# Designing a minibinder against nucleoside 2-deoxyribosyltransferase

Target, nucleoside 2-deoxyribosyltransferase: MKIKKVYIASPLYSTKEQQENCEIDEVLRRAGYNTFLPQRDGFTYVDLFKQVQNEGYAHEEARDITLGLIMHLDVYQVCEGCDATVLNLSSCNPGEGTITESALCYRSERPLVLYKGNNPSFVLENHSPLLTGQTGFEIVGKVEDIPKKLKQLENKVESNYARTMNIARQIFKDYDPRNKNLELIATLGRKLF

Starting binder: SEEQARILAADEEYHRKAKEAMNQFYDEMLEIDGPVDDEKAARIEQEKNEKIDAAYEEYERKV

Here is the predicted structure of the unmutated complex.
């Protein structure tokens, strides 16, 4: 799959976290990618809330509509608008929204990069395998290596989601909860690497 | 390790404080009387940003 546009998934709270996302964005753009950077290209809560309120909604409804609009528009960008997602894990806790975006990218069978600039092995030790397994437990440790990783992923025929499902279907084809056949399951696990 | 535990605890505290600042921001936006003008919204958003940046600085000192 040719990758042209990349979604940058990250917490958007602090100025320093936002600056890290700008560094990722700059590296991607220098490598020839278009980007969706939510802090630049997304909708702000304030702008949407003002417009929804001007449509005549009560404040609580305007809040709920605004949050819903942001969610739907971001989901569109992850699942359809962009070809790939880079998830910035430099903060140890990326938050529910960022983890949700990575899972949606994975389920959409689109290339996903997990990035942590310092101590990338920390991610594998301290996060759920449901997150780190989305990339086959691969973490990028240098911002300048993100485009190289995207190039590698562009050449893959089978997505990580499809590979997971193919292996899981073999496990669960004759699954019996009273006899789980752990030897077969462990043997199939070698195919994940 | 003791270092990993310290980093995880500092990160959890930062995340809690950031969420708290965001919730206060949402509440203050709801409390604006009438249409939201740019000056009020900017002030509320700046207060949120200042709280979050202060919490991030605390996090950085702990890690």
């Amino acid at each position: 799959m040719k990758i042209k546009k990349v979604y940058i998934a990250s917490p958007l709270y602090s100025t320093k976290e936002q600056q890290e996302n700008c560094e990722i964005d700059e590296v991607l753009r220098r490598a020839g990618y278009n980007t969706f950077l939510p802090q630049r290209d997304g909708f702000t809560y304030v702008d949407l809330f003002k417009q929804v309120q001007n449509e005549g909604y009560a404040h609580e409804e305007a809040r709920d509509i605004t949050l819903g609009l942001i969610m739907h528009l971001d989901v569109y960008q992850v699942c359809e608008g962009c070809d790939a997602t880079v998830l910035n894990l430099s903060s140890c806790n990326p938050g529910e929204g960022t983890i949700t975006e990575s899972a949606l990218c994975y389920r959409s069978e689109r290339p996903l990069v997990l990035y942590k600039g310092n101590n990338p092995s920390f991610v594998l030790e301290n996060h759920s395998p449901l997150l780190t397994g989305q990339t086959g437990f691969e973490i990028v440790g240098k911002v300048e290596d993100i485009p190289k990783k995207l190039k590698q992923l562009e050449n893959k025929v089978e997505s990580n989601y499809a590979r997971t499902m193919n292996i899981a279907r073999q496990i669960f084809k004759d699954y019996d909860p009273r006899n789980k056949n752990l030897e077969l399951i462990a043997t199939l696990g070698r195919k994940l690497f | 390790s003791e270092e990993q535990a310290r980093i995880l605890a500092a990160d959890e505290e930062y995340h809690r404080k950031a969420k708290e600042a965001m919730n206060q921001f949402y509440d203050e936006m709801l409390e604006i009387d009438g249409p939201v003008d740019d000056e009020k919204a900017a002030r509320i958003e700046q207060e949120k940003n200042e709280k979050i940046d202060a919490a991030y600085e605390e996090y950085e000192r702990k890690v």

All structures and effects on binding described here are computed predictions, not measurements.

## Step 1: V36T/Y56K

The binder's loop residue Val36 rests on target Phe49 and Lys50, and its backbone hydrogen-bonds to Gln53. Binder Tyr56, in helix 2, lies against target Ser14, Lys16 and Glu17. Does predicted binding survive V36T/Y56K intact?

Prediction: No, it weakens sharply.

The variant cannot be placed reliably on the target. Both substitutions trade packing surface for polarity, which may loosen two separate patches at once.

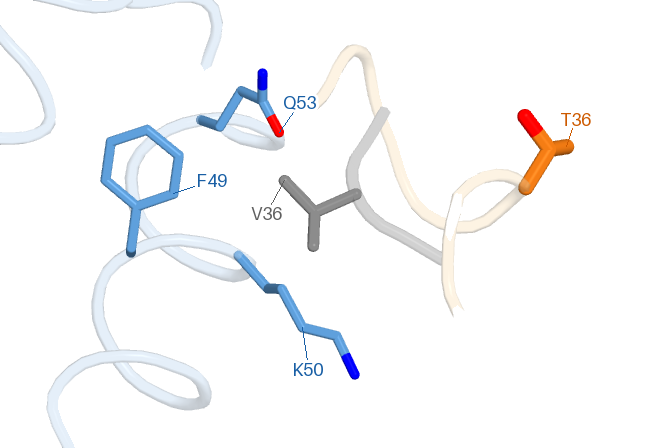
V36T near target Phe49, Lys50 and Gln53, overlaid on the earlier design's pose, with the old side chain gray, the new one orange and target residues blue. Only one of the repeated predictions is pictured each time, with dashes for its possible hydrogen bonds; the text follows the consensus of the predictions, so the two can differ.

## Step 2: D11F/Y26K

In binder helix 1, Asp11 hydrogen-bonds to target Ser91 and the backbone of Cys92 and Asn93, while Tyr26 contacts target Tyr45 and Leu67. Would D11F/Y26K be expected to raise or lower binding relative to the starting design?

Prediction: Lower it, most likely.

Phe11 touches the same loop but forms no hydrogen bonds. Lys26 misses Leu67, and binder Phe25 and Met29 lose target Tyr45. Each substitution plausibly mismatches its surroundings, one polar and the other hydrophobic.

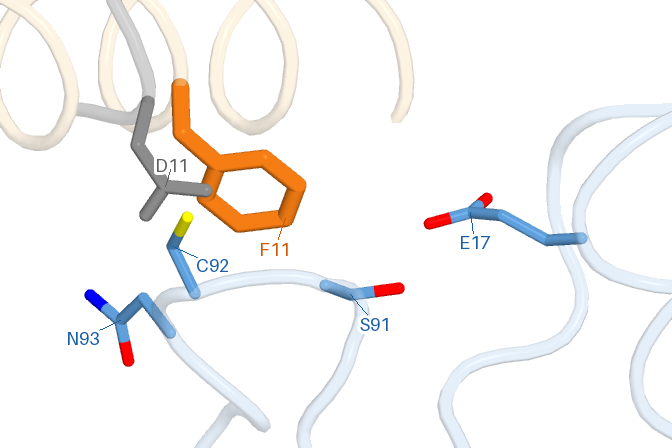
D11F with target Glu17, Ser91, Cys92 and Asn93.

## Step 3: K19A/G34E

Binder Lys19, in helix 1, only grazes target Tyr13 and Glu96. Gly34, in the binder's loop, makes a backbone hydrogen bond to target Gln53. Is K19A/G34E predicted to be better, worse or a tie?

Prediction: Worse.

Neither new residue holds a steady contact, and binder Val36 loses target Phe49 and Gln53. Replacing a flexible glycine may reshape the loop.

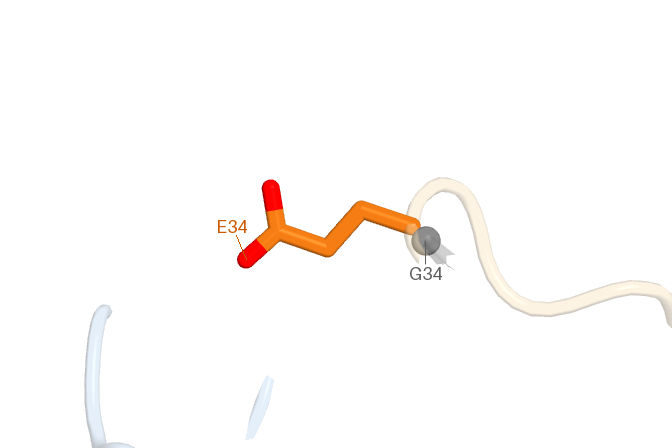
G34E, with no target residue near enough to draw.

## Step 4: Y26M/M29L

The best design so far is still the starting one. Its helix 1 residues Tyr26 and Met29 both touch target Tyr45, with Tyr26 also reaching Leu67 and Met29 reaching Phe49. Is Y26M/M29L a good or bad idea for predicted binding?

Prediction: A good idea; affinity rises, and both substitutions are carried forward.

The new residues keep those contacts, Met26 adds target Arg63, and binder Asp27 forms a salt bridge with that arginine. The binder's loop gives up backbone hydrogen bonds to target His59 and Gln53, so a better hydrophobic fit apparently outweighs them.

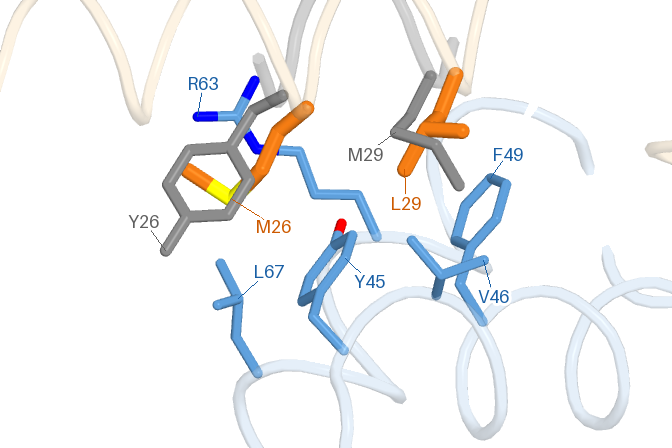
Y26M and M29L with target Tyr45, Val46, Phe49, Arg63 and Leu67.

## Step 5: D11V/I52T

In the Y26M/M29L design, Asp11 hydrogen-bonds to both the backbone and side chain of target Asn93. Binder Ile52, in helix 2, sits against target Tyr13 and Ser14. If we make D11V/I52T, do we lose predicted affinity?

Prediction: Yes, affinity falls.

Val11 touches target Cys92 and Asn93 without hydrogen bonding. Thr52 bonds to the Tyr13 backbone but loses Ser14. That new bond probably cannot repay the losses, which include the binder's contact with target Leu67 and its Arg63 salt bridge.

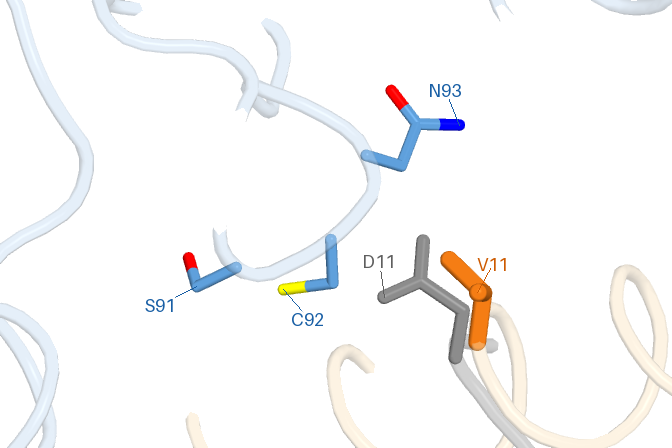
D11V with target Ser91, Cys92 and Asn93.

## Step 6: D38N/E45D

In binder helix 2, Asp38 forms a salt bridge with target Lys50, and Glu45 brushes target Thr44 and Val46. Would the binder be expected to bind better or worse after D38N/E45D?

Prediction: Worse, apparently.

Asn38 still hydrogen-bonds to Lys50, while the shorter Asp45 makes no lasting contact. Giving up the charge pair is a likely cost, though the target's Leu67 contact and Arg63 salt bridge also disappear.

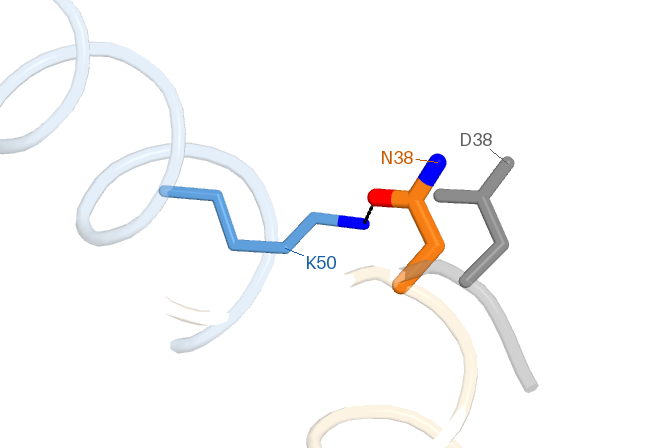
D38N with target Lys50.

## Step 7: F25W/E60H

Phe25, in binder helix 1, leans on target Tyr45 and Val46. Glu60, in helix 2, forms a salt bridge with target Lys16. Does predicted binding survive F25W/E60H intact?

Prediction: No, it weakens.

Trp25 keeps the same partners, but His60 no longer engages the target. The lost salt bridge may be responsible, or the bulkier ring may shift helix 1, where Met26, Asp27 and Leu30 each lose an interaction.

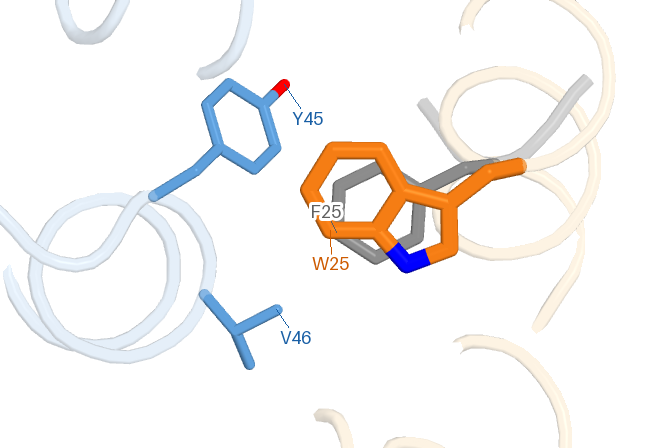
F25W with target Tyr45 and Val46.

## Step 8: D11L/Y56L

Binder Asp11 hydrogen-bonds to target Asn93, and binder Tyr56 covers target Ser14, Lys16 and Glu17. Relative to the best design so far, would D11L/Y56L be expected to raise or lower binding?

Prediction: Lower it, most likely by a wide margin.

No dependable bound arrangement emerges. Leucine offers neither aspartate's hydrogen bonding nor tyrosine's broad ring, so these largely polar surfaces may be left poorly matched.

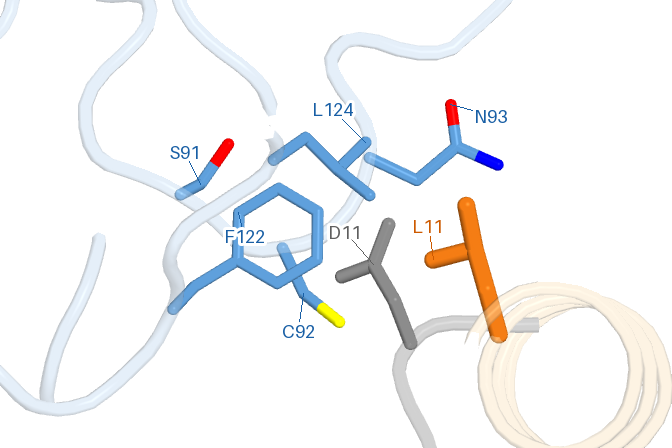
D11L with target Ser91, Cys92, Asn93, Phe122 and Leu124.

## Step 9: Q4N/L30Q

Near the start of binder helix 1, Gln4 touches target Phe122 and hydrogen-bonds to Glu125. At the other end, Leu30 contacts target Phe49 and His59, bonding to the latter through its backbone. Which tag fits the predicted binding of Q4N/L30Q: better, worse or tie?

Prediction: Tie, so the Y26M/M29L design stays.

Asn4 keeps Phe122 but drops Glu125, and Gln30 keeps His59 but drops Phe49. Both lost interactions seem dispensable, perhaps because they lie at the edges of the interface.

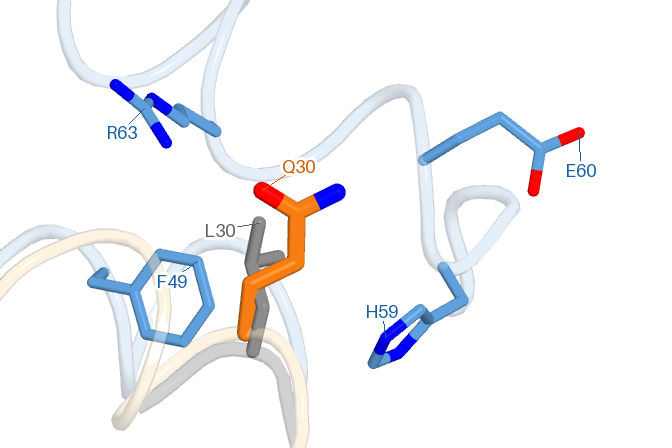
L30Q with target Phe49, His59, Glu60 and Arg63.

## Step 10: I7S/Y56S

Ile7, in binder helix 1, rests against target Phe122, while binder Tyr56 spans target Ser14, Lys16 and Glu17. Is I7S/Y56S a good or bad idea for predicted binding?

Prediction: A bad idea; binding drops.

Ser7 still meets Phe122, but Ser56 hardly reaches Ser14 and Lys16 and misses Glu17. Two small side chains probably bury too little surface.

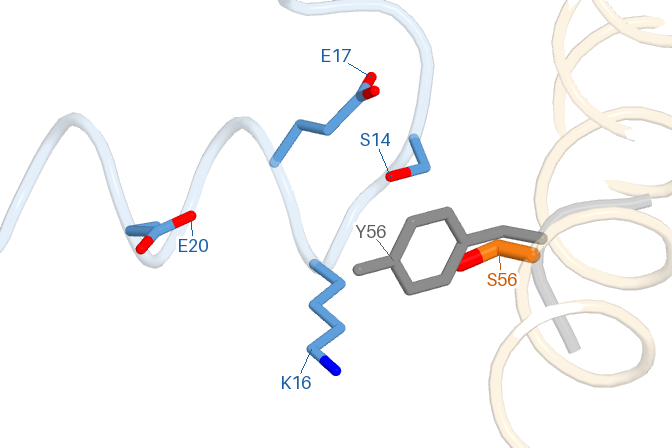
Y56S with target Ser14, Lys16, Glu17 and Glu20.

## Step 11: D11N/Y56M

Binder Asp11 sits against target Cys92 and bonds to Asn93, and binder Tyr56 lies over target Ser14, Lys16 and Glu17. Does D11N/Y56M cost predicted affinity?

Prediction: Yes, affinity falls.

Asn11 hydrogen-bonds to the backbone of target Ser91 and Asn93, and Met56 keeps all of tyrosine's partners. The bond to the Asn93 side chain and the Arg63 salt bridge go, but the contacts explain little else. Aspartate's charge or tyrosine's ring may itself matter.

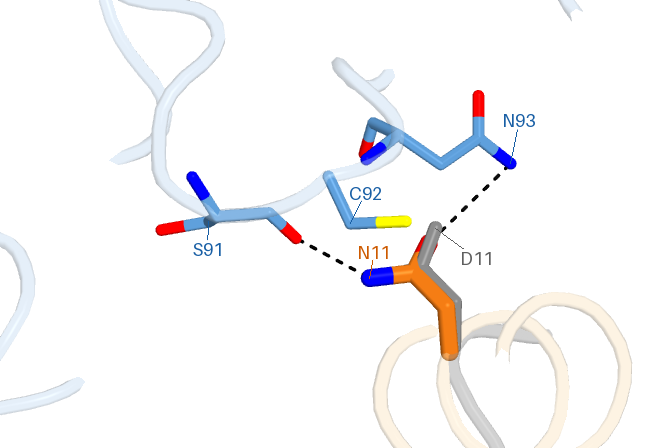
D11N with target Ser91, Cys92 and Asn93.

## Step 12: Q4M/Y14F

Binder Gln4 contacts target Phe122 and hydrogen-bonds to Glu125. Tyr14, also in helix 1, touches and hydrogen-bonds to target Glu17. Should the binder bind better or worse after Q4M/Y14F?

Prediction: Much worse.

Met4 and Phe14 keep the packing but lose both hydrogen bonds, and the Arg63 salt bridge breaks too. Since step 9 tolerates losing the Glu125 bond, the missing tyrosine hydroxyl is the likelier cause, though it is not tested alone.

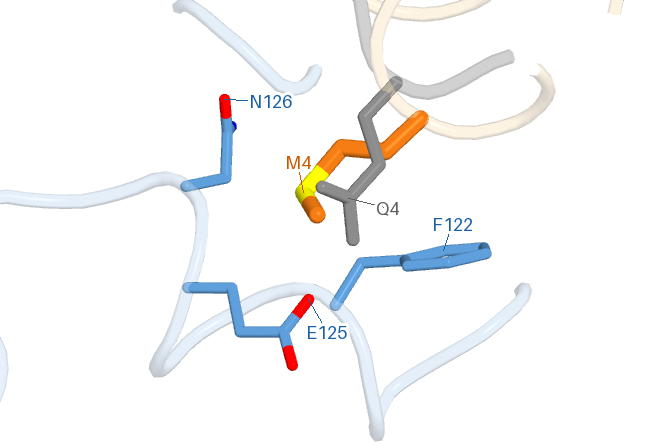
Q4M with target Phe122, Glu125 and Asn126.

## Step 13: F25L/V36F

Binder Phe25 contacts target Tyr45 and Val46, and the binder's loop residue Val36 contacts target Phe49 and Lys50. Does predicted binding survive F25L/V36F intact?

Prediction: Yes, and it improves, so both substitutions join Y26M/M29L.

Leu25 and Phe36 keep the same partners. In addition, binder Met22 reaches target Tyr45, and binder Leu29 and Glu45 settle against target Val46. A smaller residue on the helix and a larger one in the loop may together let the binder sit more snugly.

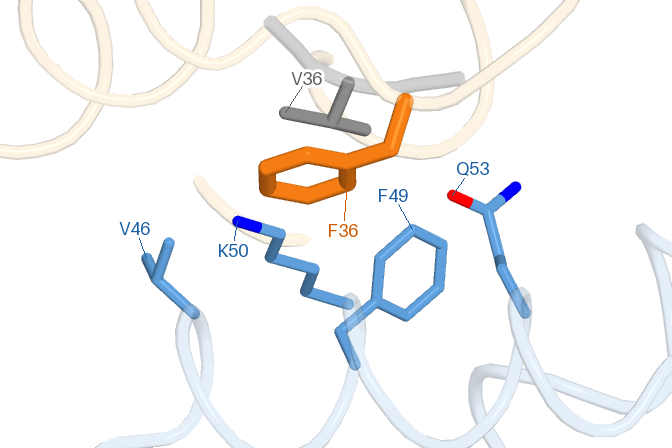
V36F with target Val46, Phe49, Lys50 and Gln53.

## Step 14: Y14T/M26F

In the best design so far, Tyr14 touches target Leu12, Glu17 and Cys92 and hydrogen-bonds to Glu17. Binder Met26 contacts target Tyr45 and Leu67. Would Y14T/M26F be expected to raise or lower binding?

Prediction: Lower it greatly, most likely.

The model finds no convincing placement. Threonine has a hydroxyl but is probably too short to stand in for tyrosine. Phe26 may contribute, although the starting binder accommodates a ring there.

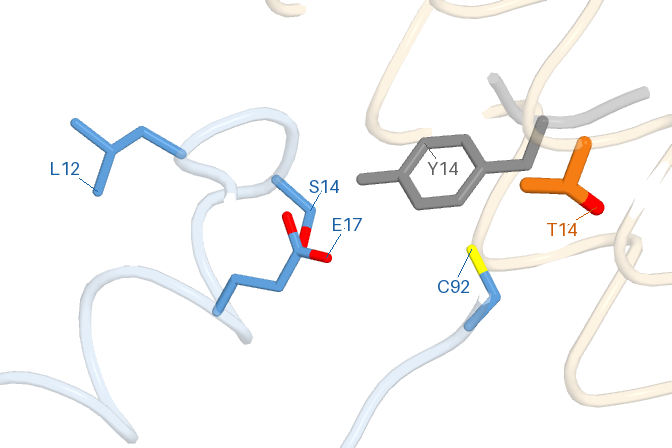
Y14T with target Leu12, Ser14, Glu17 and Cys92.

## Step 15: Q4Y/Y14H

Binder Gln4 meets target Phe122 and Glu125, while binder Tyr14 bonds to target Glu17 and touches Leu12 and Cys92. Is Q4Y/Y14H predicted to be better, worse or a tie?

Prediction: Worse.

Tyr4 preserves both of glutamine's interactions, but His14 retains only Leu12. Binder His15 and Tyr59 also lose interactions with target Asn93 and Cys92, respectively. This again suggests that position 14 needs tyrosine's reach and hydroxyl.

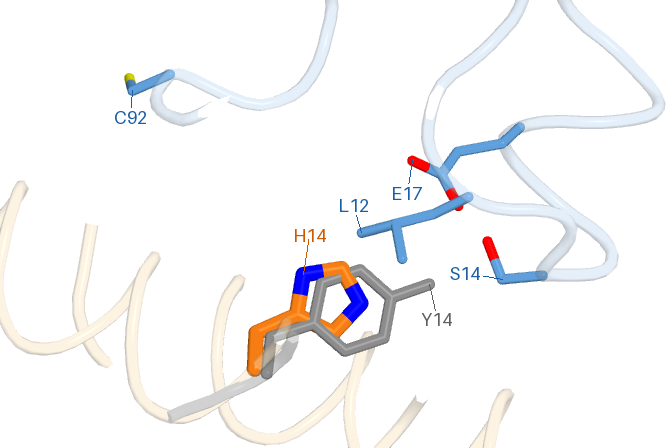
Y14H with target Leu12, Ser14, Glu17 and Cys92.

## The final design: F25L/Y26M/M29L/V36F

The best design overall comes from step 13. It has a confidently modelled interface and is predicted to bind far better than the starting binder.

Final binder: SEEQARILAADEEYHRKAKEAMNQLMDELLEIDGPFDDEKAARIEQEKNEKIDAAYEEYERKV

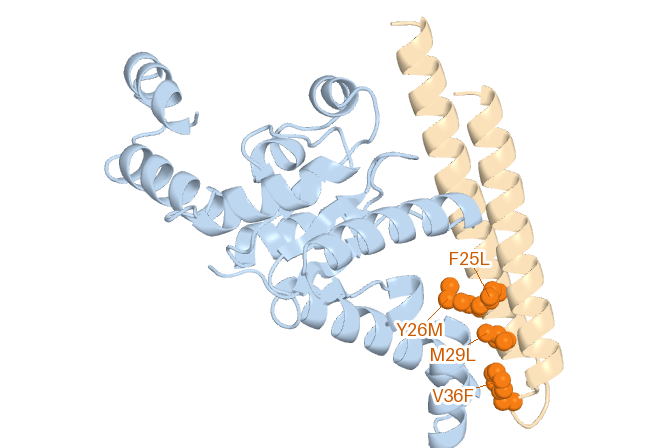
The final complex, with the target pale blue, the binder pale orange and the substituted side chains as orange spheres.

## What this target wants from a binder

The predictions favor close hydrophobic packing around target Tyr45, Val46, Phe49 and Leu67, supplied by binder Leu25, Met26, Leu29 and Phe36. Both gains come from refitting this patch, though paired substitutions prevent crediting any single residue.

On the more polar surface, they favor binder Asp11 bonding to target Asn93, Tyr14 bonding to target Glu17, and Tyr56 covering target Ser14, Lys16 and Glu17. Acidic binder residues at 27, 38 and 60 complement target Arg63, Lys50 and Lys16, respectively. Binder Ile7 and Ile52 add packing against target Phe122 and Ser14, while positions 4 and 30 appear more forgiving.

The predictions argue against replacing binder Asp11, Tyr14, Tyr56 or the loop's Gly34, neutralizing Asp38 or Glu60, and putting polar side chains at 26 or 36.